# Side-chain swaps in a nanobody against a divalent cation tolerance protein

Target, a divalent cation tolerance protein from Pseudonocardiaceae: MVVHLLVTTTTPNRESGANLATSALSAHLAATSQLIGPLDSFFWHLGENGTGEEWNVTFKTTDARYAELEAHIVENHPWKKPEVTAVEIVRGTDAYLRWVEEATTDRSSSG

Starting nanobody: EVQLVESGGGVVQPGGSLRLSCVASRIDDDGDGMAWYRQTPGNQRDWLATINANDITQYADSVKGRFTVSRDNAKNTVYLQMNSLRPEDTALYYCRDGRANYWGQGTLVTVSS

Co-folded model of the target and the binder:
């Protein structure tokens, strides 16, 4: 049984989020990505409440590709300690979930 | 507290070049990448370029090929080399480090003939 994942990170501007989305899809690490923002962000920062403006970036992928997707996001992220978290997609249409699997399959040919 | 000082702005003719500098006096635990933005009156700040902790660079389409971000670790400084400047590049330029909304005074670039 393939495990499908909704993976989330956030970025400090829309363009950085779009760049992560594009590069992850180009590497077949995710089937699709969406940006939502701008969002007001609140977090613990240097011993007090911090605030910022962020964009939420989501990806649909499989457990088989998660470790590579996580590493890709962390390596290319503007921040040293970015959020990269995943939740399981427990239900979806068969056609959509199969498409996620197909879009994230390494299609390298040995020929 | 992060302290950021931008410098290097000035008046230049179209087609000219400028190099902006950003010196960070403290390191933000959540980030050590640097980003450049610019702002015109009445508008939000526009992202231009980022150099992250792994020295990976990214650019907005409007400046790609004309602007270059770089880092000098010996001086704890990040630069924005701006070439082929156009009147629409006239703006107040800011650098940013980390996640929180800390902004300096900026450095003004005016491109006019």
């Amino acid at each position: 049984m393939v495990v499908h994942l909704l993976v989330t990170t956030t970025t400090p501007n829309r363009e950085s989020g779009a760049n992560l989305a594009t590069s992850a899809l180009s590497a077949h690490l995710a089937a699709t990505s969406q940006l939502i923002g701008p969002l007001d962000s609140f977090f613990w920062h240097l011993g007090e409440n911090g605030t910022g403006e962020e964009w939420n970036v989501t990806f649909k992928t499989t457990d088989a590709r998660y470790a590579e997707l996580e590493a890709h996001i962390v390596e290319n992220h503007p921040w040293k300690k970015p959020e990269v978290t995943a939740v399981e997609i427990v239900r979806g249409t068969d056609a959509y979930l199969r498409w996620v699997e197909e879009a994230t399959t390494d299609r390298s040919s040995s020929g | 507290e992060v302290q950021l000082v931008e410098s290097g702005g000035g008046v230049v003719q179209p087609g000219g070049s400028l190099r902006l500098s950003c010196v960070a006096s403290r390191i933000d635990d959540d980030g050590d990448g640097m980003a450049w933005y610019r702002q015109t009156p009445g508008n939000q700040r526009d992202w231009l370029a980022t150099i992250n902790a792994n020295d990976i660079t990214q650019y907005a389409d409007s400046v790609k090929g004309r602007f270059t971000v770089s880092r000098d670790n010996a001086k704890n400084t990040v630069y924005l080399q701006m070439n082929s400047l156009r009147p629409e590049d006239t703006a107040l330029y800011y650098c940013r480090d980390g996640r929180a909304n800390y902004w300096g005074q900026g450095t003004l670039v005016t491109v006019s003939s």

The target site spans helices (Glu15, Asn19, Glu75), strands (Phe43, His45, Thr51 to Glu54) and loops (Asn13, His77 to Lys80). Numbering is sequential along each chain, not an antibody scheme, and residues below are the binder's unless marked as the target's. All structures and outcomes are computed predictions, untested by experiment. Each variant is compared with the parent sequence, the best design so far.

## p.Asn52Lys/p.Ile56Asn

Q: In CDR2, Asn52 hydrogen-bonds to the backbone of target Glu75 and His77, and Ile56 rests on target Glu75 and Asn76. Would these swaps make the complex more or less stable?

A: Less stable, as modelled. Lys52 also reaches target Val74, but Asn56 only grazes the surface and Asn54 loses its hydrogen bond. The losses may outweigh the gains.

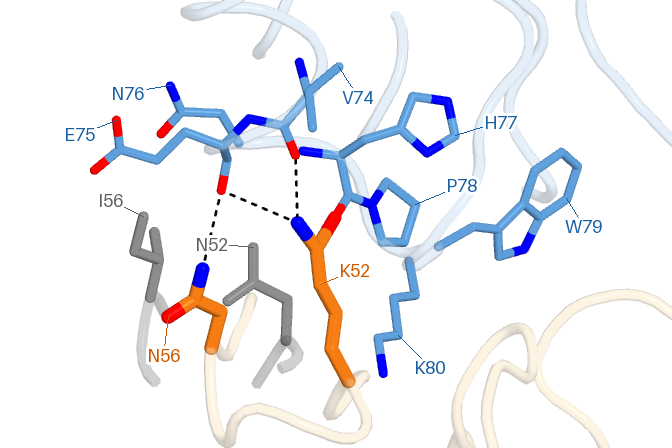
p.Asn52Lys/p.Ile56Asn, with old side chains gray, new ones orange and target Val74 to Lys80 blue. Only one of the repeated predictions is pictured each time, with dashes for its possible hydrogen bonds; a bond that most other predictions lack is treated as absent in the text.

## p.Arg96Lys/p.Ala100Pro

Q: In CDR3, Arg96 brushes target Pro12, and Ala100 lies against target Phe43 and His45. How does predicted binding shift, if at all?

A: Upward, and this becomes the parent sequence. Lys96 makes no lasting contact, while Pro100 keeps alanine's partners. Proline may stiffen the loop, though neither swap is tested alone.

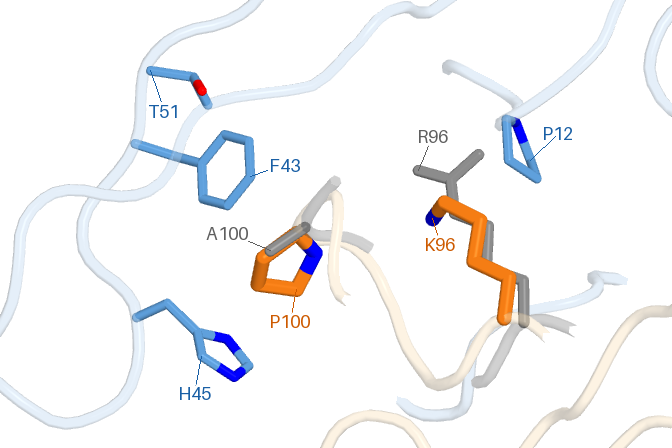
p.Arg96Lys/p.Ala100Pro near target Pro12, Phe43 and His45.

## p.Arg99Thr/p.Pro100Arg

Q: CDR3's Arg99 lies on target Phe43 and Trp79 and pairs with target Glu54, while Pro100 meets target Phe43 and His45. Would these swaps make binding worse or better?

A: Far worse in the prediction, with no reliable pose. Threonine probably cannot replace arginine's reach and charge, and Arg100 may crowd the rings.

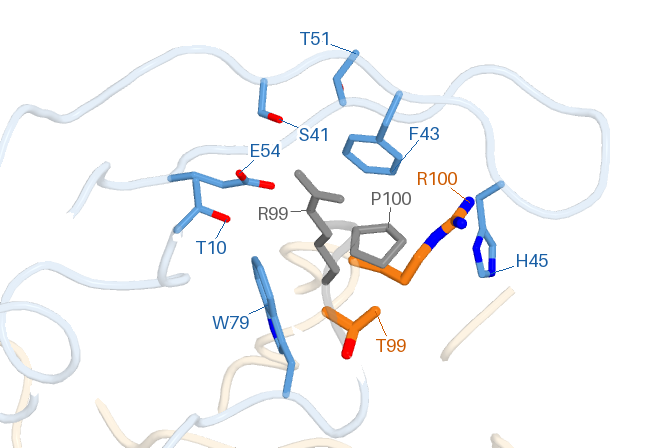
p.Arg99Thr/p.Pro100Arg near target Phe43, His45, Glu54 and Trp79.

## p.Asp28Ser/p.Gly31Ser/p.Asn101Asp

Q: In CDR1, Asp28 touches target Leu46 and Gly31 has no steady partner. CDR3's Asn101 bonds backbone to backbone with target Thr51 and rests on target Gly52. Are these swaps likely to harm binding?

A: No, they are predicted to help, and all carry forward. Ser28 lets go, Ser31 grazes target Lys80, and Asp101 adds a hydrogen bond to the backbone of target Glu53. That bond may anchor CDR3, although its share is not isolated.

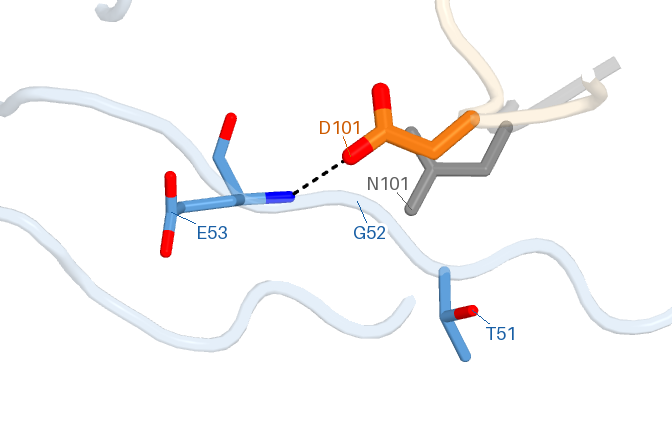
p.Asn101Asp beside target Thr51, Gly52 and Glu53.

## p.Ile27Phe/p.Gly98Arg/p.Pro100Asn

Q: CDR1's Ile27 contacts target Leu46. In CDR3, Gly98's backbone bonds to target Trp79, and Pro100 meets target Phe43 and His45. Gain, loss or no change?

A: A large predicted loss, and the binder cannot be placed confidently. Replacing both glycine and proline may distort CDR3.

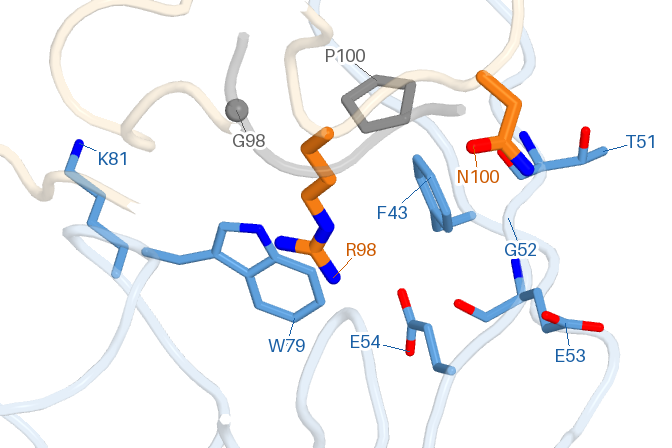
p.Gly98Arg/p.Pro100Asn near target Phe43 and Trp79.

## p.Asn54Asp/p.Pro100Val

Q: CDR2's Asn54 bonds to the backbone of target Glu75, and Pro100 sits on target Phe43 and His45. With these swaps, is the complex more or less stable?

A: Much less stable, as computed. Val100 keeps both partners, but the pose shifts and Asp54 pairs with target Lys80. Aspartate cannot donate asparagine's hydrogen bond, which may unseat CDR2.

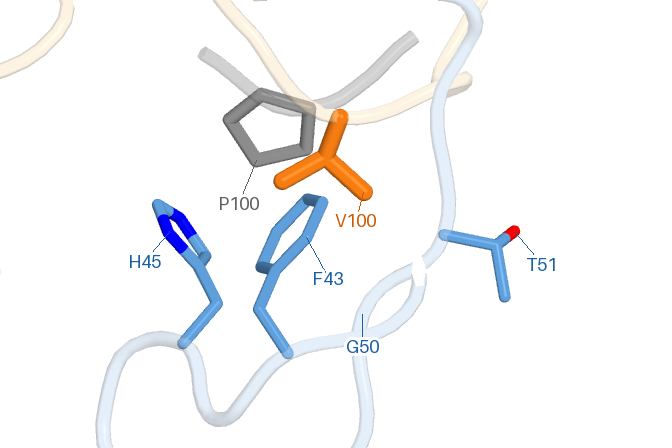
p.Pro100Val beside target Phe43 and His45.

## p.Gly33Ser/p.Asn52Asp

Q: CDR1's Gly33 skims target Pro78, while Asn52 rests on that proline and bonds to the nearby target backbone. Does predicted binding shift?

A: It shifts sharply downward, leaving no dependable pose. Asp52 may repel backbone carbonyls, and Ser33 may lack room.

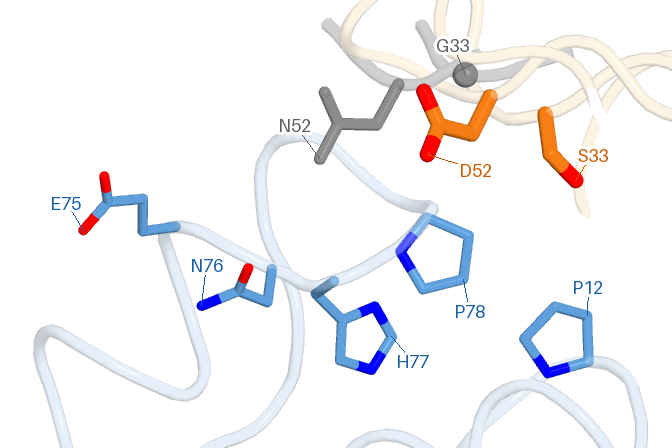
p.Gly33Ser/p.Asn52Asp near target Glu75, His77 and Pro78.

## p.Asp30Arg/p.Met34Lys

Q: In CDR1, Asp30 just reaches target Lys80, and Met34 has no regular contact. Would this variant bind worse or better?

A: Better, by prediction, so both swaps join the parent sequence. Neither new residue holds the target, but target Lys80 gains a salt bridge from Asp29 and a hydrogen bond from Ser31. The benefit seems indirect, perhaps through loop rearrangement.

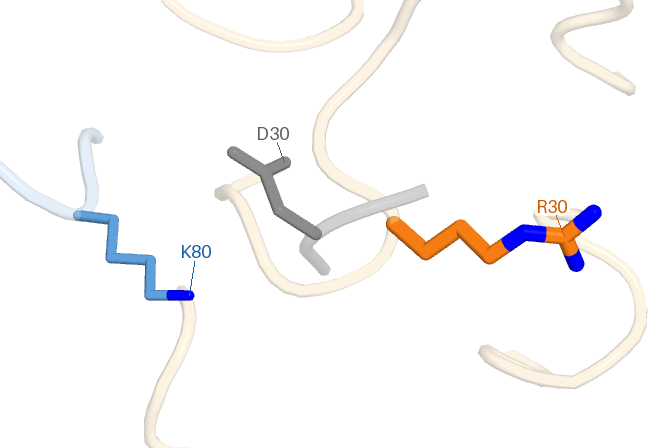
p.Asp30Arg with target Lys80.

## p.Asp29Asn/p.Tyr102Phe

Q: Asp29 pairs with target Lys80, and CDR3's Tyr102 brushes target Glu48 and Asn49. Is harm to binding likely?

A: Yes, severe harm is predicted. Both new residues disengage, and Asp32 stops packing against target Lys80. Losing the charge at 29 is a plausible cause.

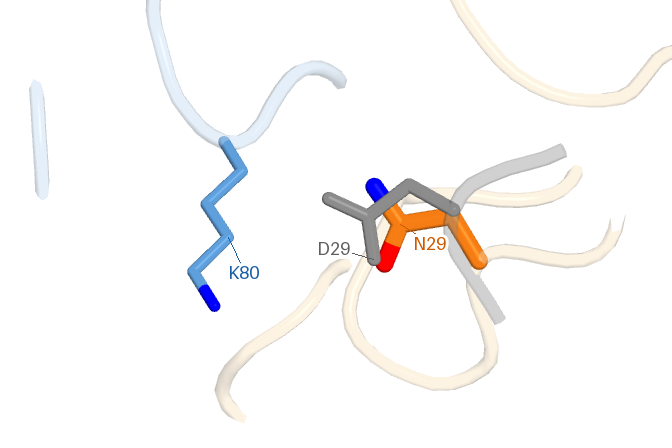
p.Asp29Asn with target Lys80.

## p.Ile27Thr/p.Thr50Asn/p.Asp101Val

Q: Ile27 grazes target Leu46 and Glu48, CDR2's Thr50 rests on target Pro78, and Asp101 holds target Thr51 to Glu53. Gain, loss or neither?

A: A large computed loss. Thr27 loses contact, Asn50 bonds to target Ser16, and Val101 keeps only the packing on target Gly52. Lost hydrogen bonds along that strand, and lost CDR1 bonds to target Lys80, probably contribute.

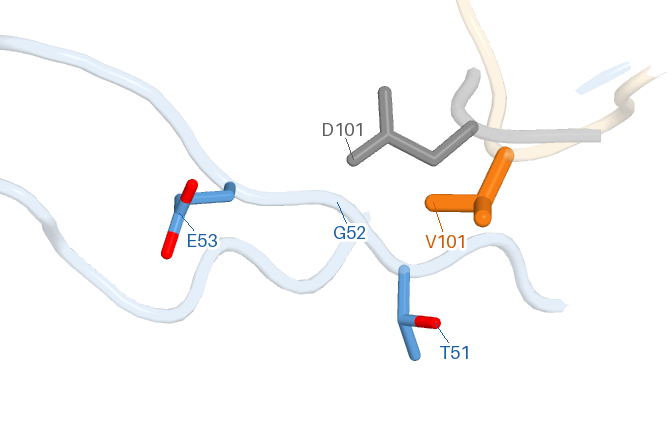
p.Asp101Val beside target Thr51, Gly52 and Glu53.

## p.Ser31Tyr/p.Asp32Pro/p.Arg99Tyr

Q: Ser31 and Asp32 hydrogen-bond to target Lys80, and Arg99 engages target Phe43, Trp79 and Glu54. Would the swapped complex be more or less stable?

A: Far less stable in the model, with no trustworthy pose. Polar anchors in two loops are replaced together, which may explain it.

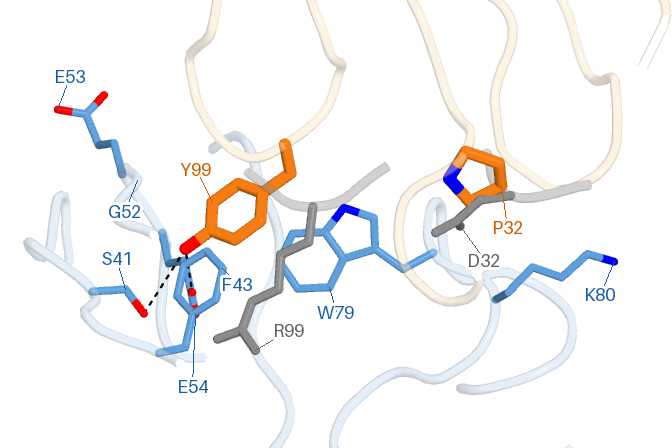
p.Asp32Pro/p.Arg99Tyr near target Phe43, Glu54, Trp79 and Lys80.

## p.Asp29His/p.Tyr102Lys

Q: Asp29 forms a salt bridge with target Lys80, and Tyr102 skims target Glu48 and Asn49. Which way, if any, does predicted binding move?

A: Downward. Lys102 pairs with target Glu48, but His29 has no steady partner. The new salt bridge apparently fails to repay the old one.

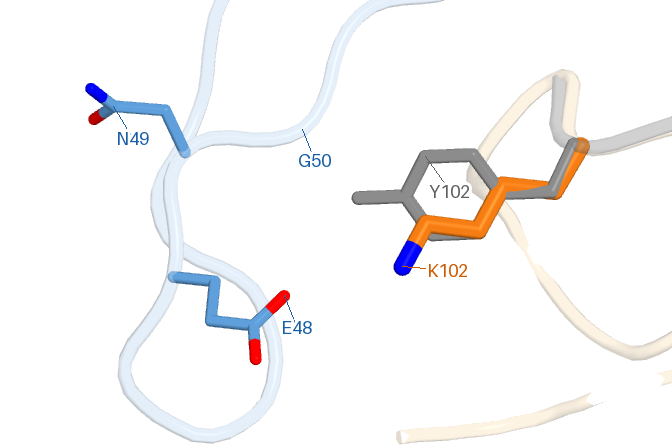
p.Tyr102Lys near target Glu48 and Asn49.

## p.Ser28Asp/p.Arg99Gly

Q: Ser28 lightly touches target Leu46, and Arg99 spans target Phe43, Trp79 and Glu54. Would binding be worse or better?

A: Much worse, as predicted. Asp28 bonds to target His45 and Arg30 moves onto target Phe43 and Glu54, but Gly99 makes little contact and CDR1 loses its bonds to target Lys80. Filling the vacancy seems to cost CDR1 its own grip.

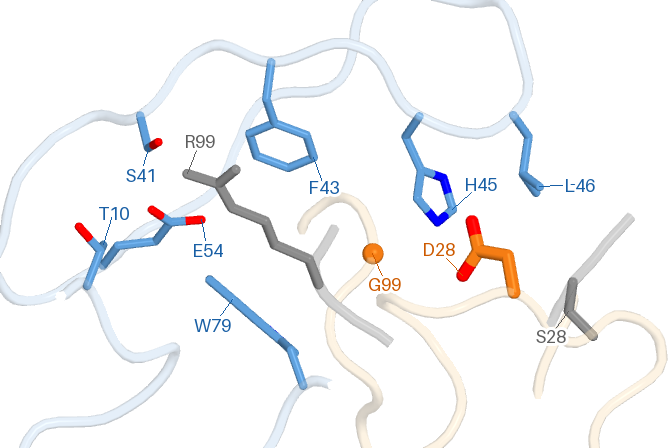
p.Ser28Asp/p.Arg99Gly near target Phe43, His45, Leu46 and Glu54.

## p.Gln58Tyr/p.Arg99Phe/p.Asp101Ser

Q: CDR2's Gln58 hydrogen-bonds to target Asn19, Arg99 pairs with target Glu54, and Asp101 bonds to target Thr51 and Glu53. Are these swaps likely harmful?

A: Yes, very harmful by prediction, and no convincing pose emerges. Phenylalanine cannot form arginine's salt bridge, though any of the swaps could contribute.

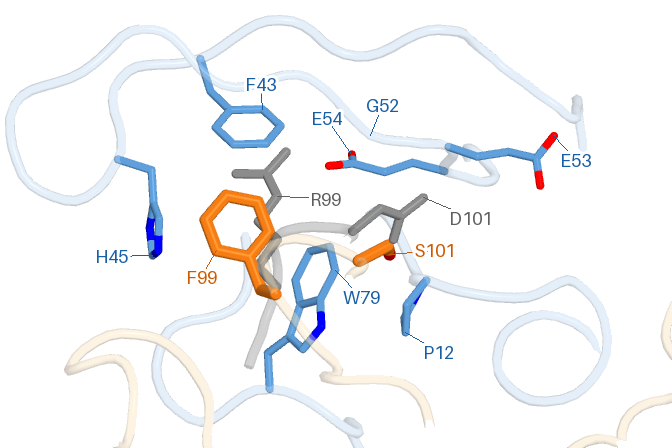
p.Arg99Phe/p.Asp101Ser near target Phe43, Glu53, Glu54 and Trp79.

## p.Asp29Leu/p.Ala53Gly

Q: Asp29 pairs with target Lys80, and CDR2's Ala53 leans on the same lysine. Gain, loss or no change?

A: A large modelled loss, with the binder's placement uncertain. The lysine presumably loses both a countercharge and a supporting methyl group.

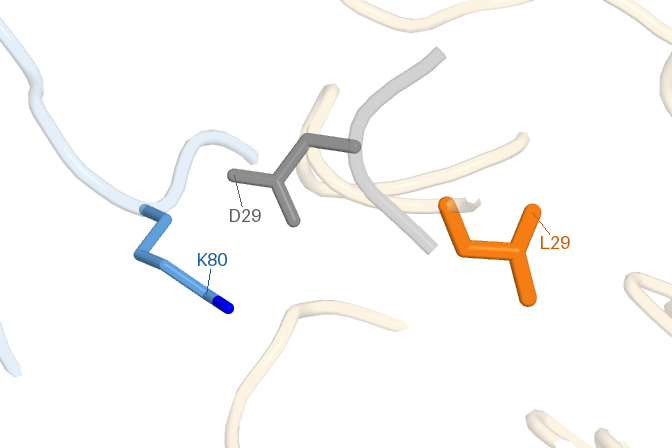
p.Asp29Leu with target Lys80.

## p.Ser28Ile/p.Asp29Gln/p.Asp101Arg

Q: Ser28 brushes target Leu46, Asp29 pairs with target Lys80, and Asp101 follows target Thr51 to Glu53. Would these swaps raise or lower the complex's stability?

A: They greatly lower predicted stability. Ile28 and Gln29 make no lasting contact, and Arg101 only grazes target Thr51. Losing both aspartates' bonds is the likely reason.

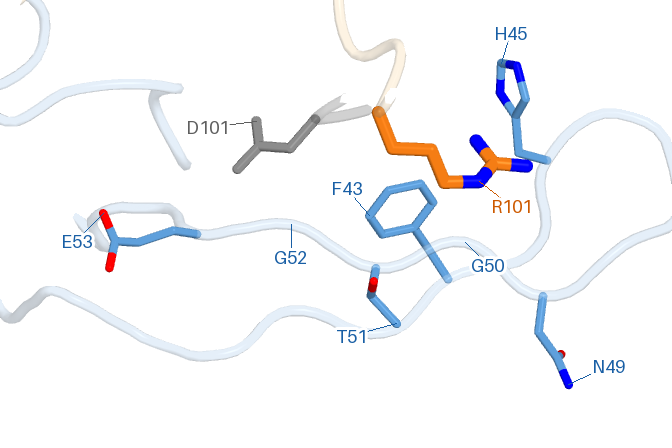
p.Asp101Arg near target Thr51, Gly52 and Glu53.

## p.Ser31Pro/p.Tyr102Phe

Q: Ser31 hydrogen-bonds to target Lys80, and Tyr102 just reaches target Glu48 and Asn49. How does predicted binding shift, if at all?

A: Downward. Phe102 disengages, Pro31 merely skims target Lys80, and Asp29 loses its salt bridge. Proline lacks serine's hydroxyl and may also reshape CDR1.

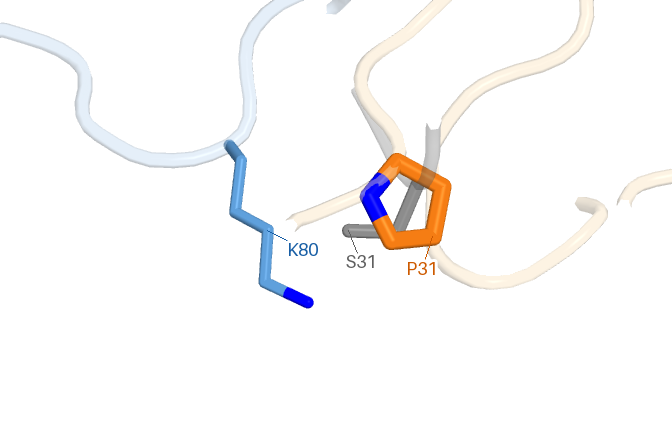
p.Ser31Pro with target Lys80.

## What this target wants from a binder

The best design carries p.Asp28Ser/p.Asp30Arg/p.Gly31Ser/p.Met34Lys/p.Arg96Lys/p.Ala100Pro/p.Asn101Asp. It has a confidently modelled interface and is predicted to bind far better than the start.

Final sequence: EVQLVESGGGVVQPGGSLRLSCVASRISDRSDGKAWYRQTPGNQRDWLATINANDITQYADSVKGRFTVSRDNAKNTVYLQMNSLRPEDTALYYCKDGRPDYWGQGTLVTVSS

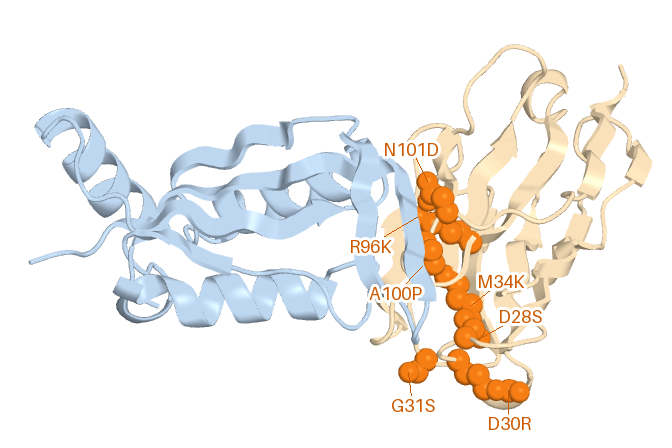
The final complex, with the target pale blue, the binder pale orange and side chains that differ from the start as orange spheres.

The predictions favor acidic and small polar side chains around target Lys80, supplied by Asp29, Ser31 and Asp32. In CDR3 they favor the long, positive Arg99 across target Phe43, Trp79 and Glu54, compact Pro100 against target Phe43 and His45, and Asp101 bonding to the target strand. In CDR2 they favor the neutral amides of Asn52 and Asn54 facing the target backbone. Framework Tyr37 and Trp47 also meet target Asn13, but are never varied.

Because swaps always come in groups, these preferences are inferences. The predictions argue against replacing Asp29 or Arg99, putting acids at 52 or 54, disturbing the CDR3 stretch from Gly98 to Asp101, or trading the hold on target Lys80 for new contacts elsewhere.